Side-chain recognition between a minibinder and fatty acid-binding protein 10b

A site that mixes oily side chains with charged and hydrogen-bonding groups poses a problem of balance: a binder must cover nonpolar surface without stranding polar atoms away from water. Here the site belonged to liver basic fatty acid-binding protein 10b from Cypriniformes, and the binder was a helical protein of 63 residues.

Target sequence: MAVDFNGSWKLYEQENAEEFLRALSAPEHYIRMLQEVRPVTVIRQQGEEFSISVQTALRSNTNTFRIGTESEFTTLDGQKINATARLIDGKIVIESEKFTHVRELRDGEMLETLTAGHVTFIRRSRRI

Starting binder: NEDETEEERDERMFRSFVRFARAFQRAVENGEGDEEEFERIRTFLLIYSLLYGYSAEAAAKVD

Co-folded model of the target and the binder:
């Protein structure tokens, strides 16, 4: 049975966020603010096509991608970054030149692991 | 802030983040900084938009 990411996932825990964000030169007040936000990630999976929507109280950002296909993402300052999504050992692995983002299911919860350079940031979400 | 609703917090954080992104864009355009540091900040802005629901389309609509 393939891993089923479908559902709504509420962030409840972050590990190493401060060190990770500092390594990316995030301003200190944003490092504190980001730890207070608990977004919901809505995943719709159909075959090898994924729609992942990250939602806060007033905003959402939805990214749709197909496994094995390069997708383009636009940063808030208008730059374009390319990334490719793969399924590896039941995990969604999104790789770009700048960072890697892995989503996996563990014990009925979603674990996200982000790596940029040599720093790692872990996020845990529960199905709601 | 104890009186702040989640919606008010989201709006305050979103607008603050947009101001930062625009100031960064101006610094890049004016050559006011180190290219290696610029690359780190770009990566931060991308990750933040992906993890916290702040899209470039929404940011472009802010006055």
């Amino acid at each position: 049975m393939a891993v089923d990411f479908n559902g709504s996932w509420k962030l409840y825990e972050q590990e190493n966020a401060e060190e990770f964000l500092r390594a990316l030169s995030a301003p200190e007040h944003y490092i504190r603010m980001l730890q207070e936000v608990r977004p919901v990630t809505v995943i719709r999976q159909q075959g090898e096509e994924f729609s992942i929507s990250v939602q806060t109280a007033l905003r959402s950002n939805t990214n749709t991608f197909r496994i094995g296909t390069e997708s383009e993402f636009t940063t808030l300052d208008g730059q374009k970054i390319n990334a490719t999504a793969r399924l590896i050992d039941g995990k969604i692995v999104i790789e770009s030149e700048k960072f890697t983002h892995v989503r996996e299911l563990r014990d009925g919860e979603m674990l996200e692991t982000l790596t940029a350079g040599h720093v790692t940031f872990i996020r845990r979400s529960r199905r709601i | 802030n104890e009186d702040e609703t989640e919606e008010e917090r989201d709006e305050r954080m979103f607008r603050s983040f947009v101001r930062f992104a625009r100031a960064f864009q101006r610094a890049v355009e004016n050559g006011e900084g180190d290219e290696e540091e610029f690359e780190r900040i770009r990566t931060f802005l991308l990750i933040y938009s992906l993890l916290y629901g702040y899209s470039a389309e929404a940011a472009a609509k802010v006055d």

Nothing was measured; all structures and effects on binding were computed predictions. Each design was made from, and compared with, the best so far, called the template.

1. G to A at position 53 was predicted to be neutral. This loop glycine had only grazed target V54, R59, S60 and N61. The added methyl rested against the first three, but binder S49 and S55 lost contacts with target N61, perhaps cancelling the gain. The edit was not kept.

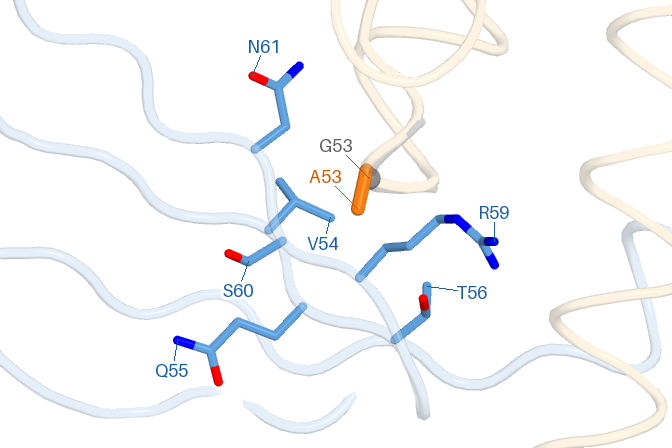
G to A at position 53, old side chain gray and new orange, with target residues including V54, R59, S60 and N61 in blue. These views use one predicted model apiece and draw its polar contacts as dashes; only those that persist from model to model count as bonds in the text.

2. L to Y at position 46 scored level with the template. In helix 2, leucine lay against target T75, I81 and F99, and tyrosine reached F73 as well. There seemed to be room for a ring but no reward for it, and leucine stayed.

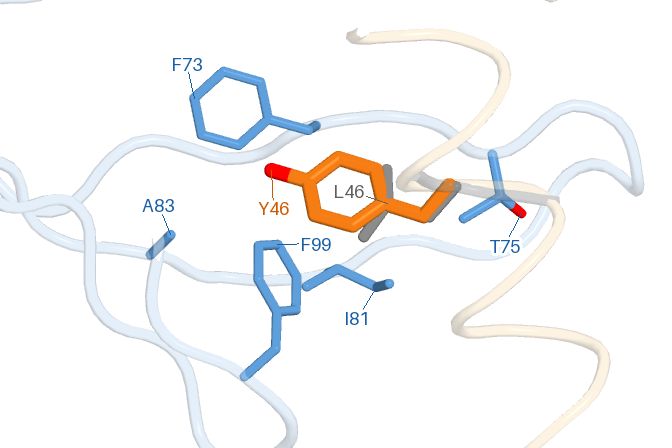
L to Y at position 46, with target F73, T75, I81 and F99.

3. F to L at position 17 made no appreciable predicted difference and was set aside. Both side chains reached from helix 1 to target Y30 and L76, suggesting that nonpolar bulk sufficed here without an aromatic ring.

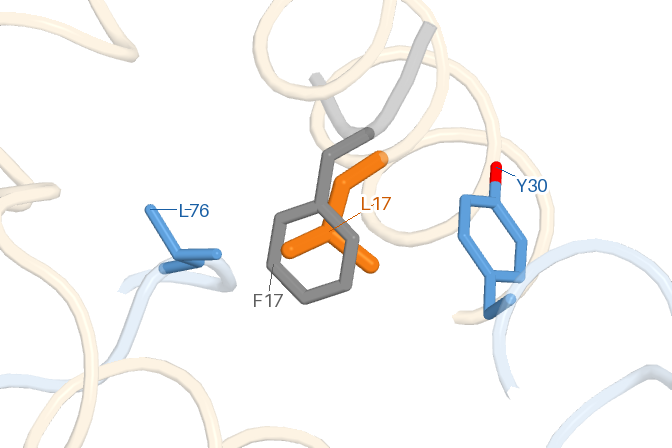
F to L at position 17, with target Y30 and L76.

4. F to I at position 44 was predicted to destabilize the complex. From helix 2, phenylalanine spanned target L21, L24, A26, Y30 and L34, whereas isoleucine reached only L24 and A26. The shorter, branched side chain probably left this hydrophobic patch underfilled. Phenylalanine was retained.

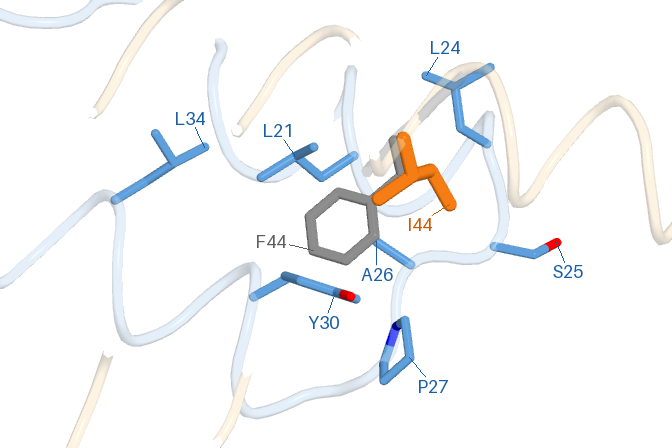
F to I at position 44, with target L21, L24, A26, Y30 and L34.

5. E to R at position 6, E to D at position 37 and E to V at position 39 were together predicted to be neutral. Arginine settled against target A57, aspartate lost the hydrogen bond to target S25, and valine replaced a salt bridge to target K98 with simple packing. Those polar links were apparently dispensable or compensated. The template stood.

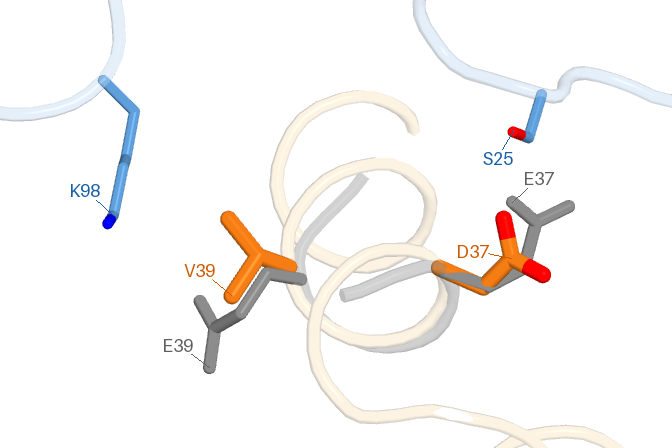
E to V at position 39 and E to D at position 37, with target S25 and K98.

6. Y to F at position 54, S to D at position 55 and D to Q at position 63 scored about the same as the template, which was kept. The ring at 54 still leaned on target R59 without its hydroxyl, aspartate loosened the contact with target N61, and position 63 had no lasting partner either way.

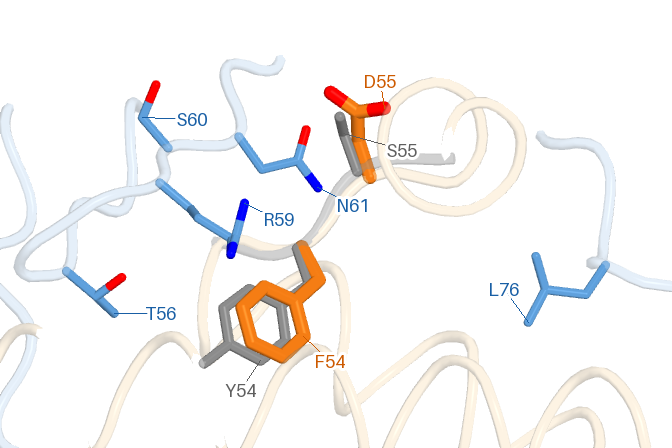
Y to F at position 54 and S to D at position 55, with target R59, S60 and N61.

7. With Y to I at position 54, the design was predicted to bind better and became the template. The ring's contact with target R59 gave way to a hydrogen bond from the binder backbone to target N61. Since isoleucine's side chain cannot hydrogen-bond, it may have helped by letting the loop settle differently.

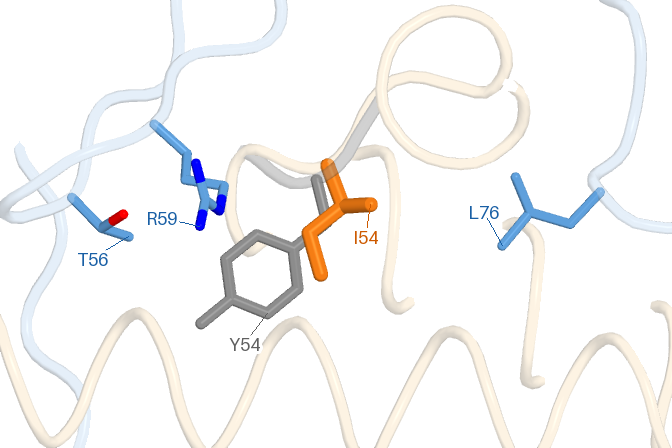
Y to I at position 54, with target T56, R59 and L76.

8. L to A at position 46 was predicted to be neutral and was not adopted. Leucine had covered target I81 and F99, which alanine merely brushed. Taken with the tyrosine variant, this suggested that size mattered little here.

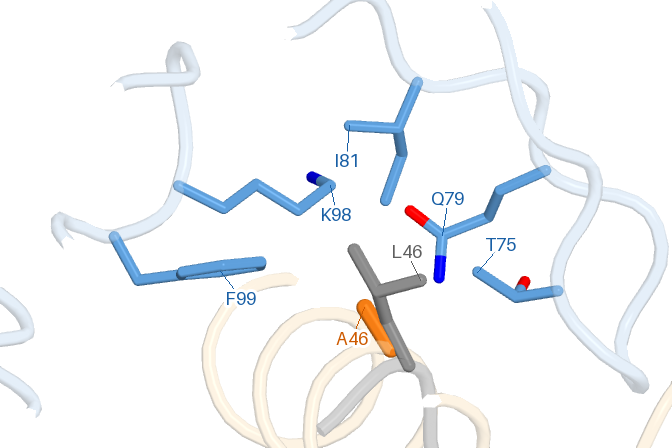
L to A at position 46, with target T75, I81 and F99.

9. E to L at position 11, F to L at position 44 and L to F at position 50 scored below the template and were discarded. Position 11 traded its salt bridge with target R59 for contact with L58, position 44 lost target L21, and the new ring at 50 met target F99 and H101. Shrinking position 44 echoed design 4, although no single edit could be blamed.

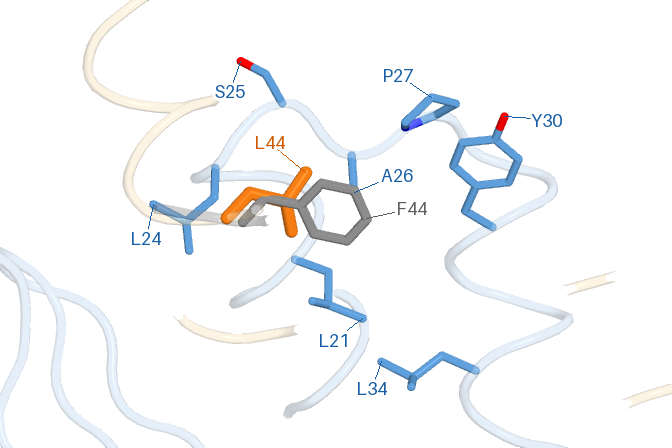
F to L at position 44, with target L21, L24 and A26.

10. For E to W at position 7, E to K at position 11 and F to R at position 44, the predicted effect was strongly negative. Tryptophan added contact with target A57, but lysine forfeited the salt bridge to target R59. Arginine left target L21 and hydrogen-bonded to the backbone of L24 and S25. Placing charge on that oily patch was one plausible cost, and binder D10 also lost hydrogen bonds to target T56 and L58. None of the edits was kept.

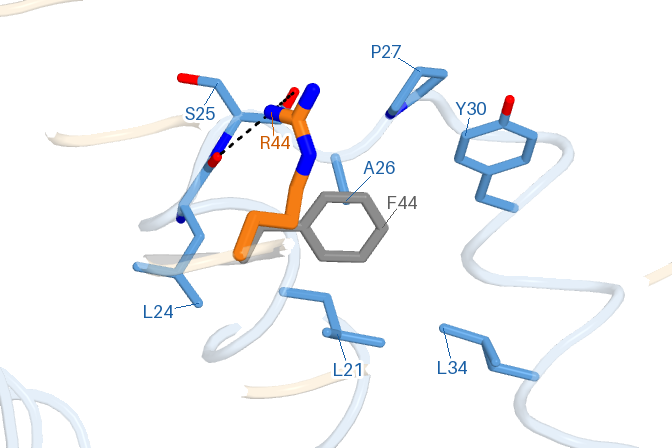
F to R at position 44, with target L21, L24, S25 and A26.

11. F to D at position 20 was predicted to stabilize the complex and was carried forward. The helix 1 ring had rested on target P27 and Y30; aspartate stayed against Y30 and hydrogen-bonded to both it and target H29. These two side chains can donate to a carboxylate, which perhaps outweighed the loss of binder S16's bonds to target Y30.

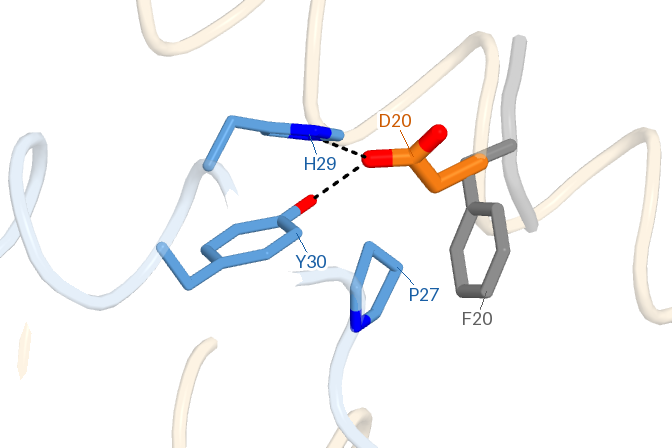
F to D at position 20, with target P27, H29 and Y30.

12. F to E at position 17 scored far below the template and was rejected. Glutamate still touched target L76 and formed a salt bridge with target R59, but binder E11 lost its own bridge to that arginine. The likely result was a costly, partly buried charge, with one ion pair merely replacing another, where nonpolar leucine had been tolerated.

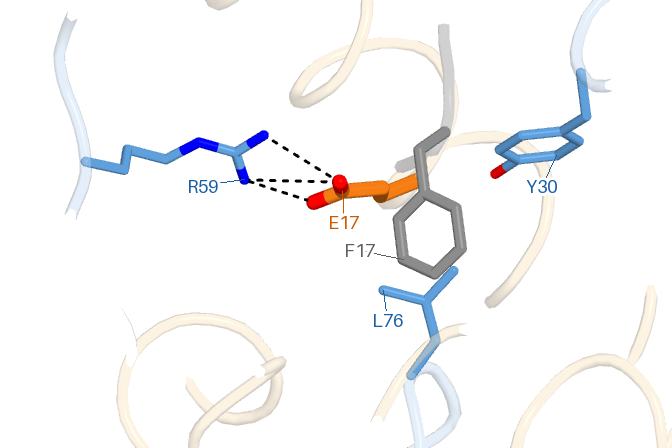
F to E at position 17, with target Y30, R59 and L76.

13. E to F at position 11, D to G at position 20 and L to K at position 46 were predicted to be highly deleterious. The salt bridge to target R59 vanished, glycine offered only a backbone bond to target Y30, and lysine left target F99 to lie against T75 and nonpolar I81. Any of these could have contributed, and the template was unchanged.

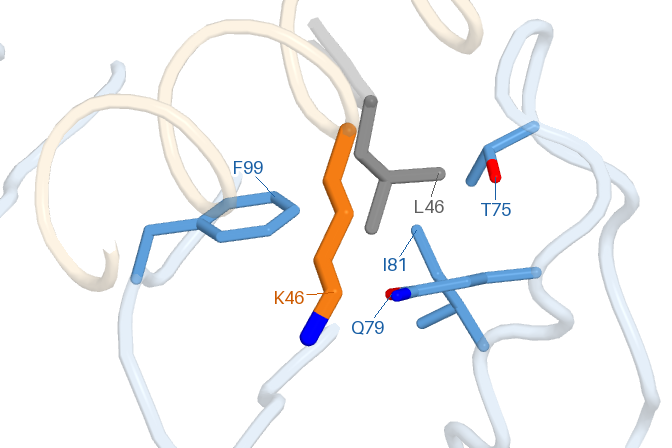
L to K at position 46, with target T75, I81 and F99.

14. With E to L at position 7, Q to G at position 25 and T to D at position 43, the design was predicted to bind far worse and was dropped. Previously, E7 had touched target L58, Q25 target L76 and D77, and T43 target L24. The edited binder could not be placed reliably, so no new contacts explained the result. Glycine might have weakened helix 1, or aspartate been ill suited to a leucine neighbor.

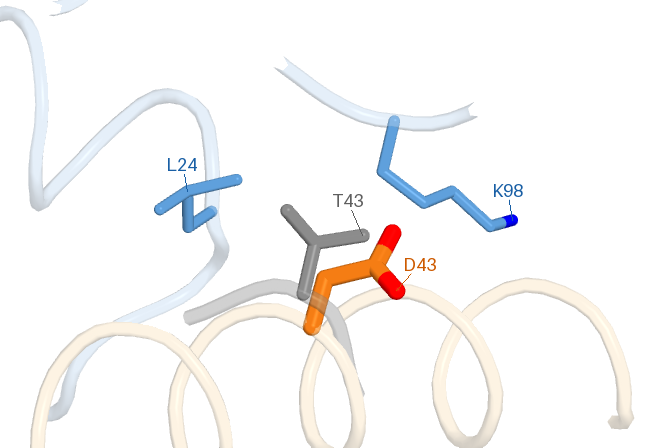
T to D at position 43, with target L24 and K98.

15. D to F at position 20, L to A at position 46 and Y to M at position 52 scored above the template and replaced it. Phenylalanine regained target P27 at the expense of aspartate's hydrogen bonds, and alanine largely released target I81 and F99. In helix 2, methionine gave up tyrosine's hydrogen bonds to target Q14 and R123 and lay against M33, L34 and V37. Its flexible chain may have suited that nonpolar surface, but the edit was never tested alone.

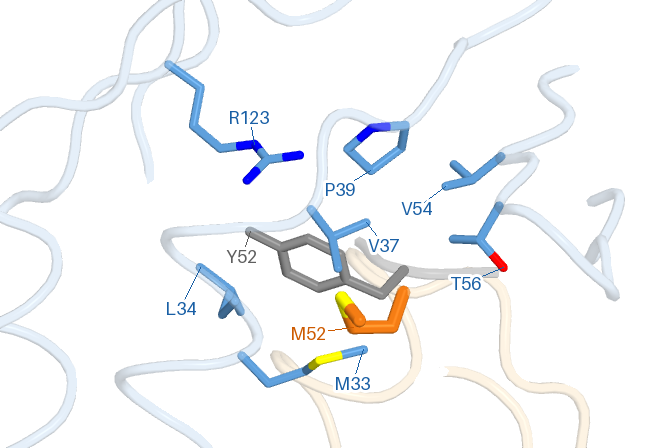
Y to M at position 52, with target M33, L34, V37 and R123.

16. Q to L at position 25 had a negligible predicted effect and was not retained. In this template, glutamine and leucine alike only skimmed target D77, so there was probably little to gain or lose.

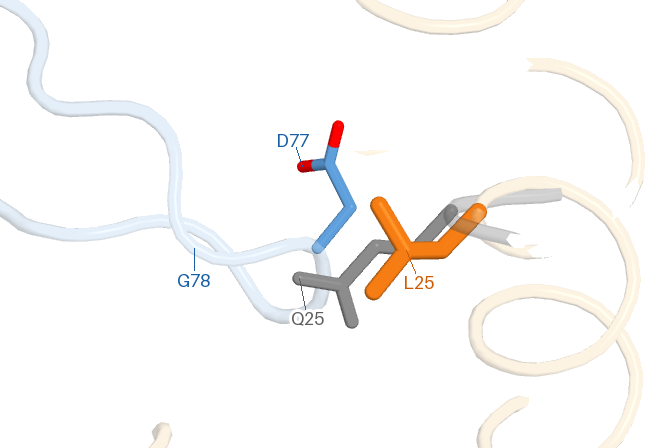
Q to L at position 25, with target D77 and G78.

17. M to F at position 13, S to Y at position 16 and F to R at position 24 were predicted to destabilize the complex severely and were discarded. Position 13 lost its packing against target Y30, position 16 lost its side-chain hydrogen bond to the same tyrosine, and position 24 lost a faint contact with target D77. The two new rings may have crowded helix 1 against the target, though their effects were not separated from the arginine's.

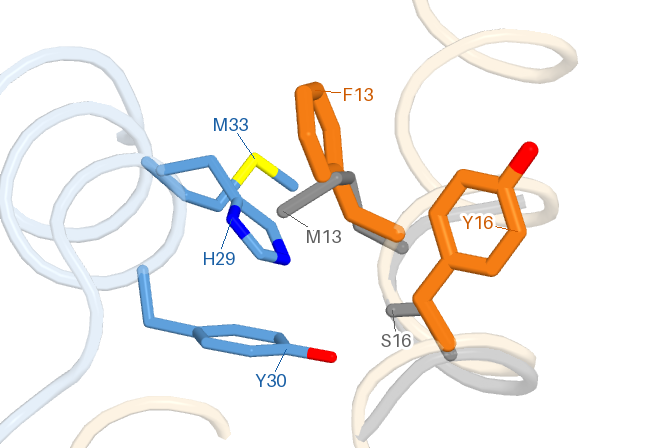
M to F at position 13 and S to Y at position 16, with target H29, Y30 and M33.

The best overall was design 15, which differed from the start by carrying A46, M52 and I54. It was predicted to bind far better than the starting binder, and its interface was modelled with confidence.

Final binder: NEDETEEERDERMFRSFVRFARAFQRAVENGEGDEEEFERIRTFLAIYSLLMGISAEAAAKVD

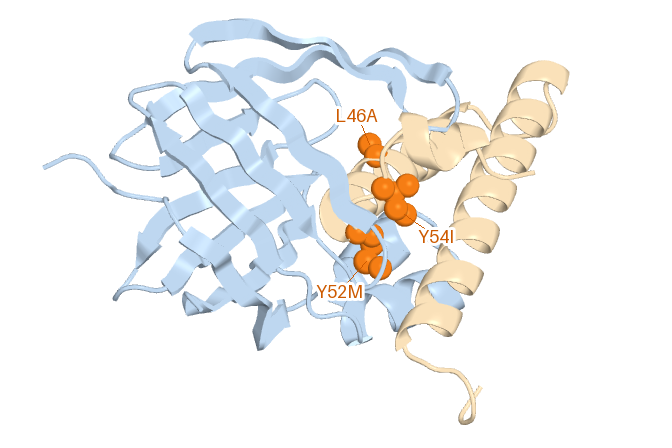
The final complex, target pale blue and binder pale orange, with side chains that differ from the start as orange spheres.

The predictions favored a nonpolar core, with binder F44 spread over target L21, L24 and A26, and phenylalanine or leucine at 17 against target Y30 and L76. They preferred isoleucine to tyrosine at 54 and supported methionine at 52 as part of a combination. Around this core, the best design paired acidic D10 and E11 with target R59 and set M13 and a small, hydrogen-bonding S16 against target Y30. Position 20 could use aspartate's hydrogen bonds or phenylalanine's packing, with aspartate ahead in the direct comparison, while position 46 accepted uncharged side chains of very different sizes. The clearest things to avoid were a smaller aliphatic residue at 44 and an acid at 17. Combined edits also cautioned, less specifically, against charge at 43, 44 or 46, losing the acid at 11, and bulky rings at 13 and 16.